Scientist: How does a nanobody grip a surface where greasy side chains lie beside acidic loops, so that covering the first risks stripping water from the second? The target is the enamine deaminase RidA from Microbacteriaceae.

Target sequence: MTTLTIGPDRQAIVTTLWTPFYESSGVPAAIRDGDVLRATGHTGEDEDLTFSADAAHQIRRTFVNLGGTLQEAGFAWADVVELRSFHVGLRDQAEALQAIADEFLGRPLPAWTAVGVPELWDEGSVVEMSCTAVRRGR

Starting nanobody: QVQLQESGGGLVQPGGSLRLSCAASGSLDNFLGVGWYRQVPGKERELVATIIFNGKTFFADSARGRFTISRGNAKNTVYLQMNNLKPEDTAVYYCWSTLGRFFRTRTWGQGTQVTVSS

Computed backbone of the complex, before any changes:
Amino acid sequence: MTTLTIGPDRQAIVTTLWTPFYESSGVPAAIRDGDVLRATGHTGEDEDLTFSADAAHQIRRTFVNLGGTLQEAGFAWADVVELRSFHVGLRDQAEALQAIADEFLGRPLPAWTAVGVPELWDEGSVVEMSCTAVRRGR
Amino acid sequence: QVQLQESGGGLVQPGGSLRLSCAASGSLDNFLGVGWYRQVPGKERELVATIIFNGKTFFADSARGRFTISRGNAKNTVYLQMNNLKPEDTAVYYCWSTLGRFFRTRTWGQGTQVTVSS
Repeated sequence: MTTLTIGPDRQAIVTTLWTPFYESSGVPAAIRDGDVLRATGHTGEDEDLTFSADAAHQIRRTFVNLGGTLQEAGFAWADVVELRSFHVGLRDQAEALQAIADEFLGRPLPAWTAVGVPELWDEGSVVEMSCTAVRRGR
Repeated sequence: QVQLQESGGGLVQPGGSLRLSCAASGSLDNFLGVGWYRQVPGKERELVATIIFNGKTFFADSARGRFTISRGNAKNTVYLQMNNLKPEDTAVYYCWSTLGRFFRTRTWGQGTQVTVSS
């Protein structure tokens, strides 16, 4: 796992599992700029880098994977002010998405846009999320 | 595009061992993960074992303690060592890889039959 200083009070966050993606694409797991973190879209792969056929499992893994980047960057779920999520089969996921999100997010929920899409980047991926987090005075 | 070829399947008695090999036709320099699935006719493929780019390995509960997965040092080959085989291990075994250069796509081999019977 690596943080890369890329300017005054600015870092690129590259977690261990993100390393091959960063090396091939140049896209880090997140950019921290001062007290603001902008996380790249994270997906719901298991630790073995495979995707479950169970969408609810992928939803949970997506929160876990994005949460790992938040934690590594020094942020908590309570710091998330905006969440964007992308779903193959959104309406079929909606109930599970809300239930699982309640396990990670506090109330009020962050500003949240959820959209259905025809496909995501990785074969078998049906959930992807990115976020903006802010940690003023902590 | 990388192609995968499995070998090493066959007929074995309960308690026996087999070693499956998966050879890639091209470079795996940037692979994210390589693993094995198995499929019994009429059922969906079941994950058996995976080895990822940093050497970490993962196993299904049904395989844990009996199977090992390893990668050839110089190469494009992955092995699945299967010990203490049971009739429930009878299936077609597929090698699988995810390459992570710019796009992560899954590549599958053609499969090799493993039959465990007395």

Colleague: The structures and binding effects here are all computed, not measured. Numbering runs sequentially along each chain, without an antibody scheme, and every change is in the binder. The starting design has no reliably predicted position on the target.

Scientist: If p.Gly100Ala + p.Phe103His + p.Arg106Gln were made, would binding suffer?

Colleague: No, it is predicted to improve, making this the running best. A defined complex appears, with CDR3's Ala100 against the target's Pro20 and Phe21, while His103 and Gln106 graze the target's Trp121 and Glu123, respectively. Alanine may stiffen the loop while adding a small nonpolar surface, but the credit is shared.

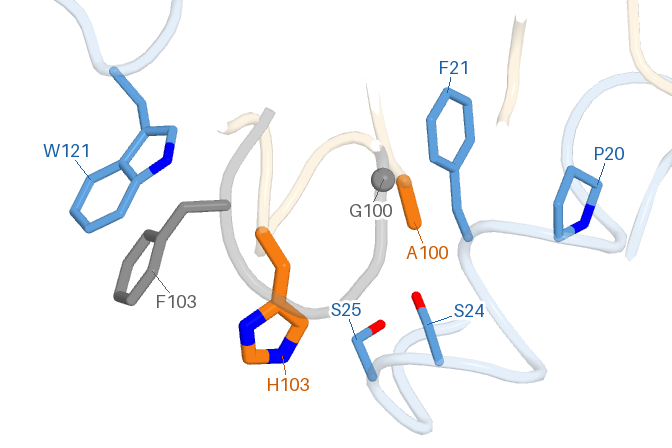
p.Gly100Ala and p.Phe103His near target Pro20, Phe21 and Trp121, with old side chains gray, new ones orange and target residues blue. Dashes in these pictures mark polar contacts in a single prediction; some don't hold up in repeat predictions, and the text doesn't count them.

Scientist: Would p.Phe31Val + p.Gly33Asn count as affinity-maturing?

Colleague: Yes, predicted affinity rises, and both changes carry forward. In CDR1, Gly33 only brushes the target's Leu49, whereas Asn33 hydrogen-bonds to the target backbone at Asp48 and Leu49. Position 31 makes no lasting contact either way. The binder shifts, bringing its Phe53 onto target Leu49 and breaking its Lys56 salt bridge to target Glu47. The new hydrogen bonding plausibly helps, though it isn't tested alone.

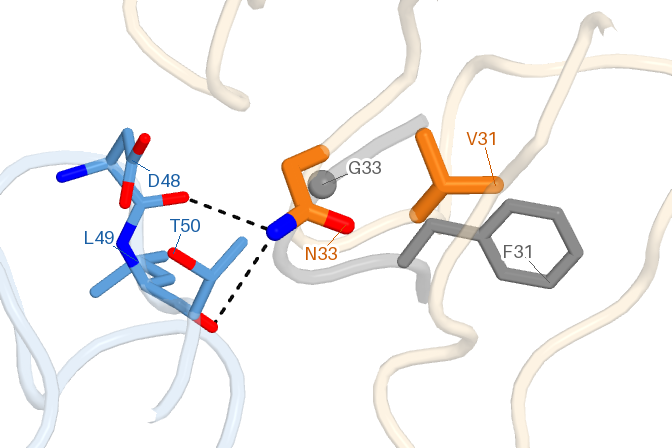
p.Gly33Asn and p.Phe31Val with target Asp48, Leu49 and Thr50.

Scientist: Is p.Asn33Phe + p.Phe102Gly likely to be harmful?

Colleague: Yes, likely very harmful: the prediction no longer settles on a complex. Phenylalanine's side chain cannot replace Asn33's hydrogen bonds. Glycine removes the CDR3 ring lying against the target's Trp121, and may loosen the backbone that hydrogen-bonds there. Either loss could be responsible.

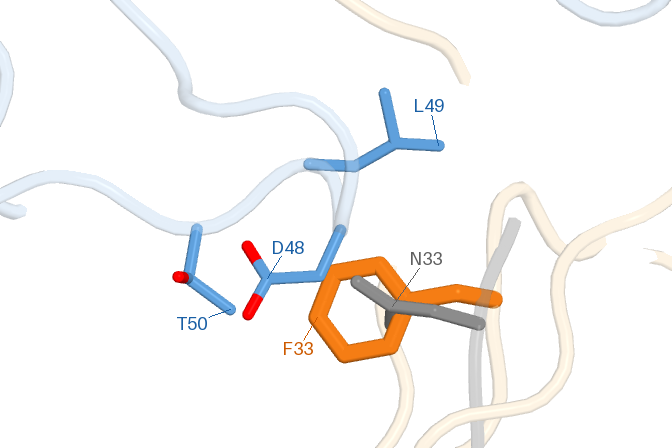
p.Asn33Phe beside target Asp48, Leu49 and Thr50.

Scientist: Would ordering p.Asn54Asp + p.Thr98Val give me a better binder?

Colleague: Yes, a much better one by prediction, and the new running best. CDR2's Asn54 skims the target's Thr16, but neither Asp54 nor position 98 in CDR3 holds a contact, so the effect looks indirect. The binder's Leu32 and Ala100 gain target Phe21, and its His103 hydrogen-bonds to target Trp121. Meanwhile, binder Asn33 loses its bond to target Leu49, and binder Thr50 eases off target Asp48.

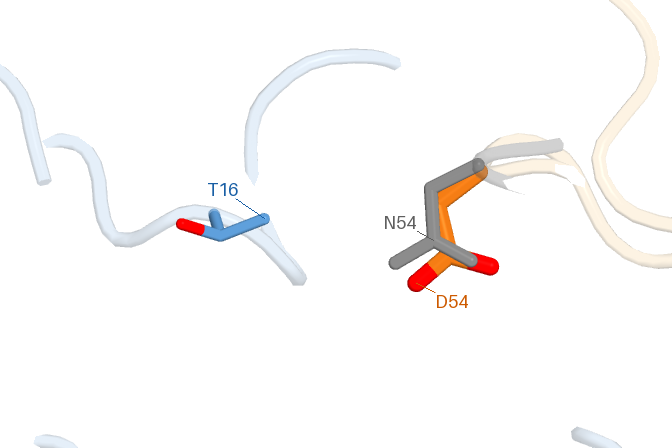
p.Asn54Asp near target Thr16.

Scientist: Assuming the p.Phe58Ser mutant were built, would it beat the running best?

Colleague: Probably not; it is predicted to fall far short, with no dependable docking. CDR2's Phe58 rests against the target's Glu47 and Asp48. As this change comes alone, it suggests that even acidic residues offer surface worth covering with a broad ring, which little serine cannot do.

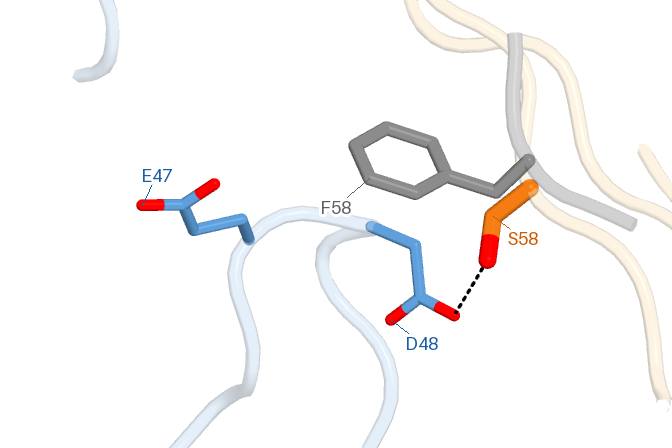
p.Phe58Ser beside target Glu47 and Asp48.

Scientist: Does p.Leu32Thr + p.Ile52Lys + p.Phe58Tyr tend to improve or spoil binding?

Colleague: It spoils predicted binding badly, leaving the binder's placement uncertain. CDR1's Leu32 spans the target's Pro20, Phe21 and Leu49, and CDR2's Ile52 leans on target Asp48 and Leu49. Threonine and lysine probably suit those greasy contacts poorly. The hydroxyl added at position 58 can't be judged separately.

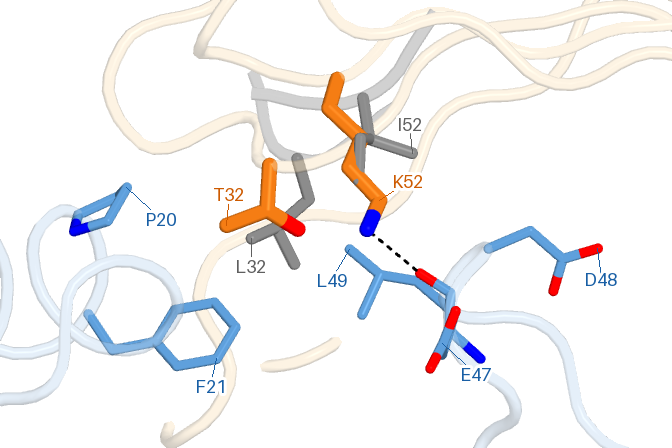
p.Leu32Thr and p.Ile52Lys with target Pro20, Phe21, Glu47, Asp48 and Leu49.

Scientist: If p.Arg101Tyr were made, would binding suffer?

Colleague: Yes, in the model it would. CDR3's Arg101 lightly touches the target's Phe21, Ser24 and Ser25; tyrosine grazes only Ser24. Binder Phe102 gains a backbone hydrogen bond to target Trp121, but binder Leu32 and Ala100 lose target Phe21. The stiffer ring may unsettle its neighbours' fit.

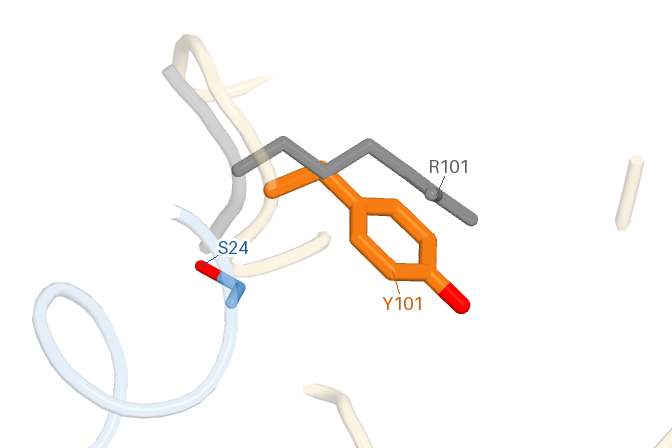
p.Arg101Tyr near target Ser24.

Scientist: Would p.Ile52Phe + p.Phe53Trp + p.Ala100Pro mature affinity?

Colleague: No, predicted affinity erodes sharply, and no convincing complex forms. In the running best, CDR2's Phe53 covers the target's Leu17, Pro20 and Leu49, and enlarging both it and Ile52 may overcrowd that patch. Proline also lacks the backbone NH that Ala100 may use in its hydrogen bond to target Ser24.

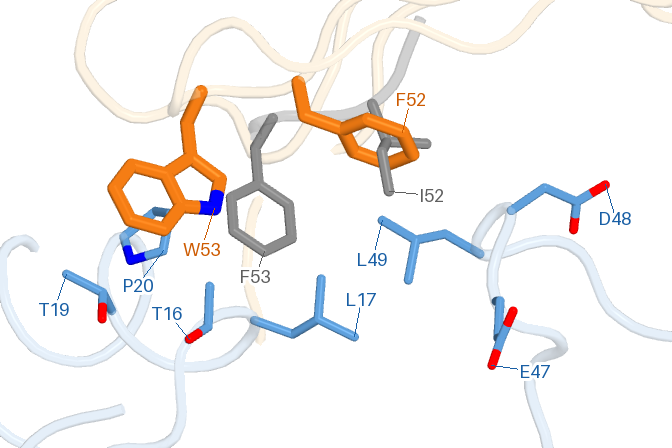
p.Phe53Trp and p.Ile52Phe with target Leu17, Pro20, Asp48 and Leu49.

Scientist: Is p.Ile52Arg + p.Arg104Leu likely to hurt?

Colleague: Yes, the predicted harm is large. CDR3's Arg104 lies along the target's Phe21, Phe51 and Asp122 and forms salt bridges with Glu45 and Asp122. Leucine keeps the Phe51 and Asp122 contacts, including a backbone hydrogen bond, but loses Phe21 and the charge pairing. Arg52 trades isoleucine's contacts for target Leu17 and a hydrogen bond to Glu47's backbone. The binder shifts, and its Leu32, Phe53 and Ala100 each lose hydrophobic contact.

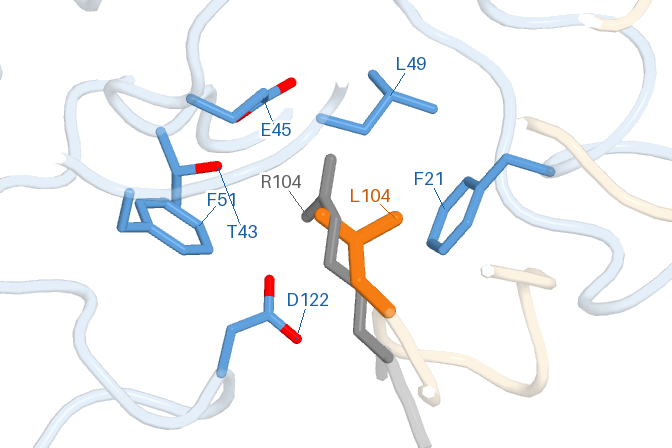
p.Arg104Leu among target Phe21, Glu45, Phe51 and Asp122.

Scientist: Would ordering p.Leu32Tyr + p.Asn33Tyr get me a better binder?

Colleague: No, a far worse one is expected, with no trustworthy binding position. Tyrosines may be too bulky where Leu32 nestles among the target's Pro20, Phe21 and Leu49, and where Asn33 reaches the target backbone at Asp48.

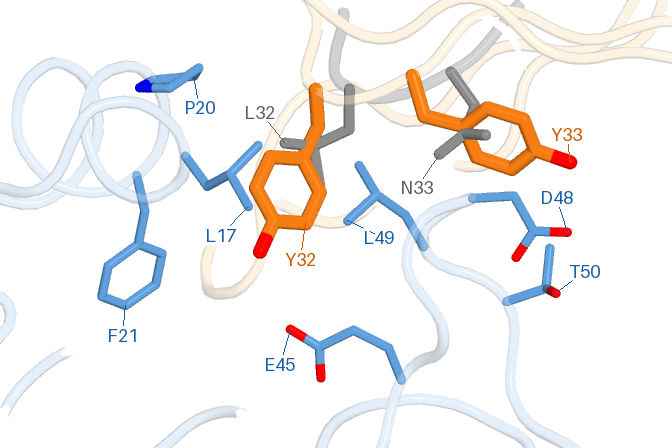
p.Leu32Tyr and p.Asn33Tyr with target Pro20, Phe21, Asp48 and Leu49.

Scientist: Would a p.Thr50Ser mutant beat the running best?

Colleague: Probably not; it falls short in the prediction. Either residue at this CDR2 position just skims the target's Asp48. Binder Ala100 loses target Phe21, although binder Phe102 gains a backbone hydrogen bond to target Trp121 and binder Arg104 sits closer against target Glu45. The contacts don't clearly explain why removing a methyl matters.

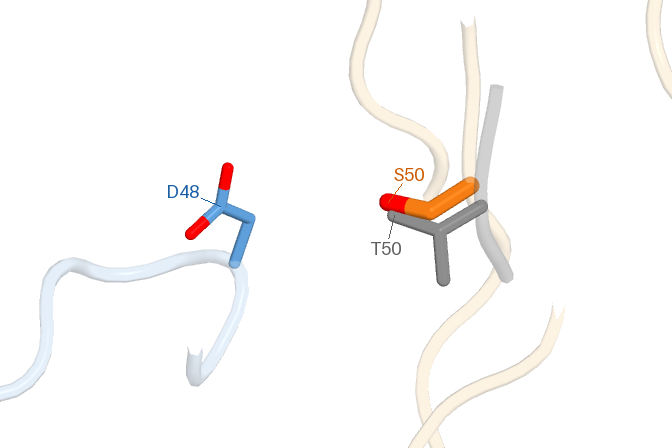
p.Thr50Ser near target Asp48.

Scientist: Does p.Leu32Phe + p.Phe102Val improve binding or spoil it?

Colleague: It tends to spoil it, computationally. Phe32 reaches the same target residues as leucine, while Val102 keeps target Trp121 but loses Ser25. The binder's Asn33 and Gln106 gain target Leu49 and Glu123, respectively, yet its Ala100 and Arg104 both lose target Phe21. Keeping the same partners at position 32 apparently doesn't guarantee the same fit around it.

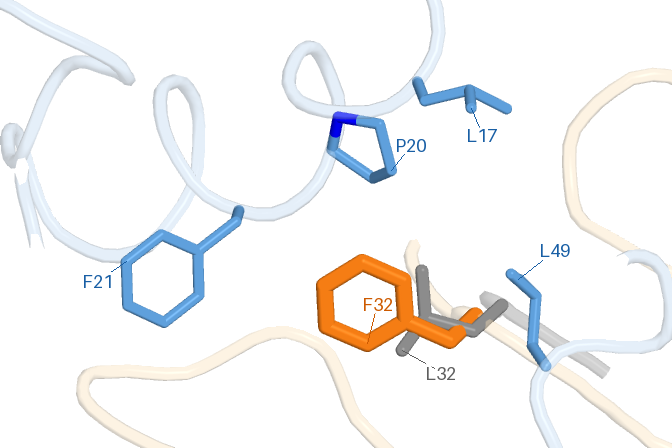
p.Leu32Phe among target Leu17, Pro20, Phe21 and Leu49.

Scientist: If p.Ile52Thr + p.Phe53Leu were made, would binding suffer?

Colleague: Yes, severely, according to the prediction, which finds no secure placement. Both residues normally touch the target's Leu49. Threonine is smaller and more polar, and leucine lacks the flat ring that also covers target Leu17 and Pro20, so CDR2 probably offers too little nonpolar surface.

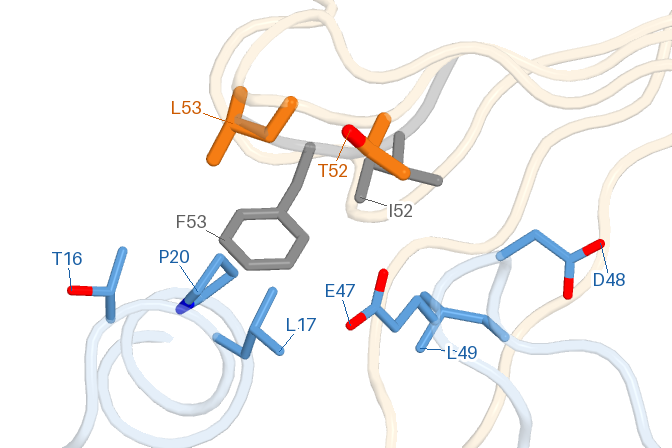
p.Phe53Leu and p.Ile52Thr with target Leu17, Pro20, Asp48 and Leu49.

Scientist: Would you consider p.Thr105Ile affinity-maturing?

Colleague: Yes, modelled affinity improves, and this becomes the running best. Neither side chain at this CDR3 position keeps contact with the target, but the binder's Phe102 now reaches target Val27. Isoleucine may help indirectly by adjusting the loop's shape.

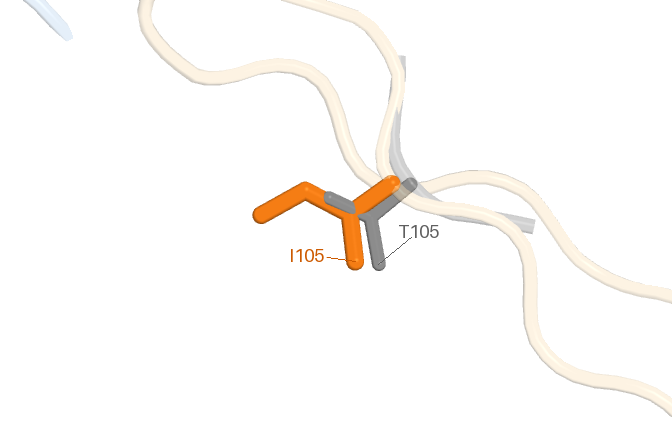
p.Thr105Ile, with no target residue near enough to draw.

Scientist: Is p.Leu32Arg + p.Phe102Trp likely to be harmful?

Colleague: Yes, harm is predicted. Arg32 touches the target's Leu49 and hydrogen-bonds to its backbone, but abandons Pro20 and Phe21. Trp102 adds target Phe21 to its contacts with Ser25 and Val27. Elsewhere, binder Ala100 loses Phe21, His103 its hydrogen bond to target Trp121, and Arg104 its salt bridge to target Glu45. The gains seem not to repay those losses.

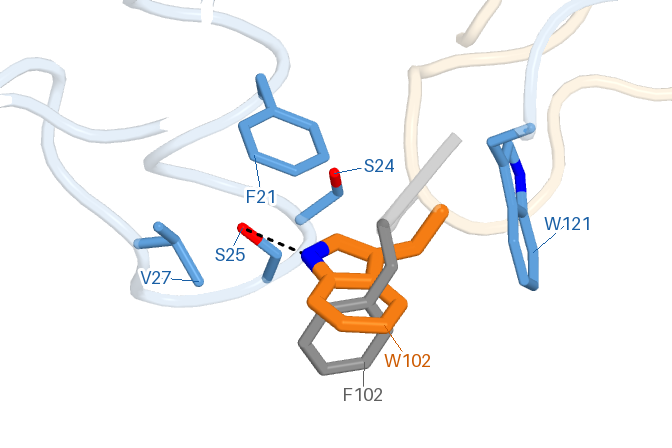
p.Phe102Trp with target Phe21, Ser25, Val27 and Trp121.

Scientist: Would I get a better binder by ordering p.Phe53Leu + p.Arg104Met?

Colleague: No, a much worse one is predicted. Leu53 retains only the target's Pro20. Met104, like leucine earlier, keeps target Phe51 and Asp122 but forfeits Phe21 and the salt bridges. The binder shifts: its Asn33 swaps the Asp48 hydrogen bond for contact with target Leu49, and its Phe102 leaves target Val27. Renewed contacts from binder Thr50 and Lys56 to the target's acidic loop don't appear to compensate.

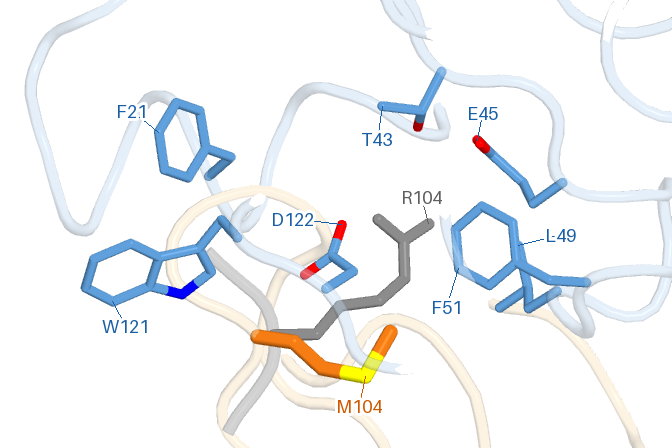
p.Arg104Met among target Phe21, Glu45, Phe51 and Asp122.

Scientist: If built, would p.Phe53Leu + p.Phe58Met + p.Phe102Val beat the running best?

Colleague: Probably not; it trails far behind in the prediction, without a well-defined complex. Each change removes a ring: from the target's Leu17, Pro20 and Leu49, from Glu47 and Asp48, and from Ser25 and Val27. Being hydrophobic seems insufficient without the matching size and shape.

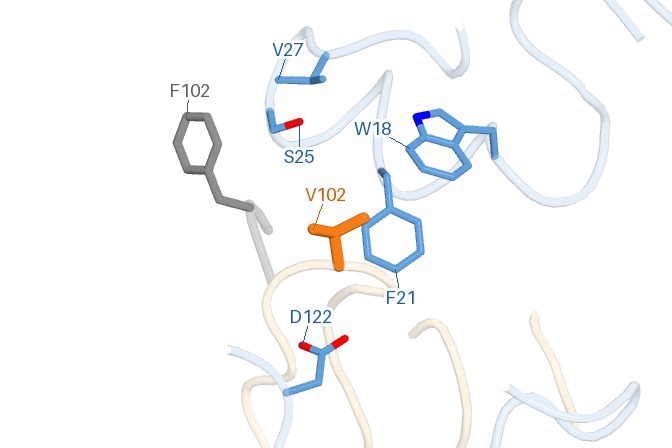
p.Phe102Val, laid onto the earlier design's pose, with target Phe21, Ser25 and Val27.

Scientist: Does p.His103Leu + p.Arg104Ser tend to help or spoil binding?

Colleague: It spoils computed binding greatly. Leu103 still touches the target's Trp121 but cannot make histidine's hydrogen bond. Ser104 hydrogen-bonds to target Asp122, yet lacks arginine's charge and its reach to Phe21 and Phe51. Binder Ala100 and Phe102 also lose target Phe21 and Val27, respectively, suggesting the whole loop sits less snugly.

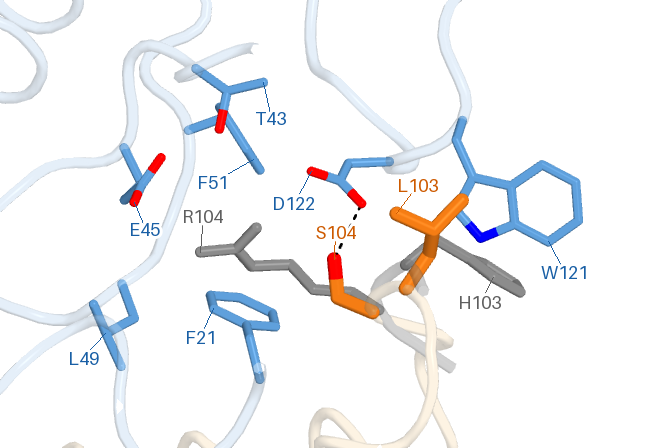
p.Arg104Ser and p.His103Leu with target Phe21, Glu45, Phe51, Trp121 and Asp122.

Scientist: Which design comes out best overall?

Colleague: The one carrying p.Phe31Val + p.Gly33Asn + p.Asn54Asp + p.Thr98Val + p.Gly100Ala + p.Phe103His + p.Thr105Ile + p.Arg106Gln. It is predicted to bind far better than the start, with a confidently modelled interface.

Final nanobody: QVQLQESGGGLVQPGGSLRLSCAASGSLDNVLNVGWYRQVPGKERELVATIIFDGKTFFADSARGRFTISRGNAKNTVYLQMNNLKPEDTAVYYCWSVLARFHRIQTWGQGTQVTVSS

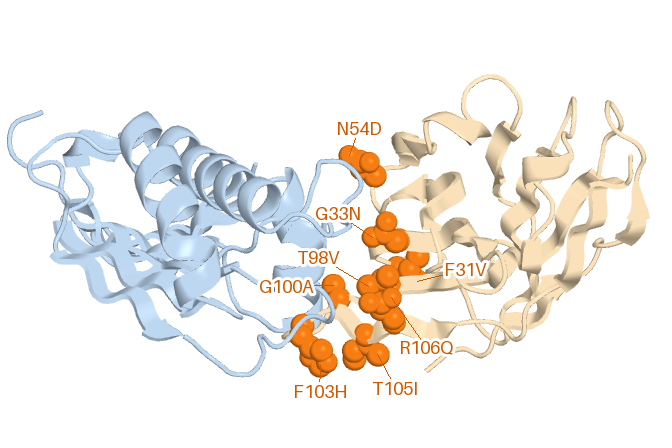
The final complex, with the target pale blue, the binder pale orange and side chains that differ from the start as orange spheres.

Scientist: So what does this target want from a binder?

Colleague: The predictions favor closely fitted nonpolar side chains over the target's Leu17, Pro20, Phe21 and Leu49: leucine at binder position 32, isoleucine at 52, phenylalanine at 53 and small alanine at 100. Several weaker mutants lose contact with target Phe21. Around that patch, binder Phe58 covers target Glu47 and Asp48, binder Phe102 covers target Ser25 and Val27, and binder Trp96, never varied, meets target Thr50.

The favored polar residues have specific partners: binder Asn33 for the target's Asp48 backbone, binder His103 for target Trp121, and binder Arg104, whose long chain lies along target Phe21 and Phe51 while its charge pairs with Glu45 and Asp122. Positions without direct contact, such as the binder's Ile105, can help too.

The predictions argue against shrinking the contacting rings, crowding the hydrophobic patch, putting charge at binder positions 32 or 52, and removing it at 104. Most of those warnings come from combined changes; the isolated ones favor keeping the binder's Phe58, Arg101 and Thr50.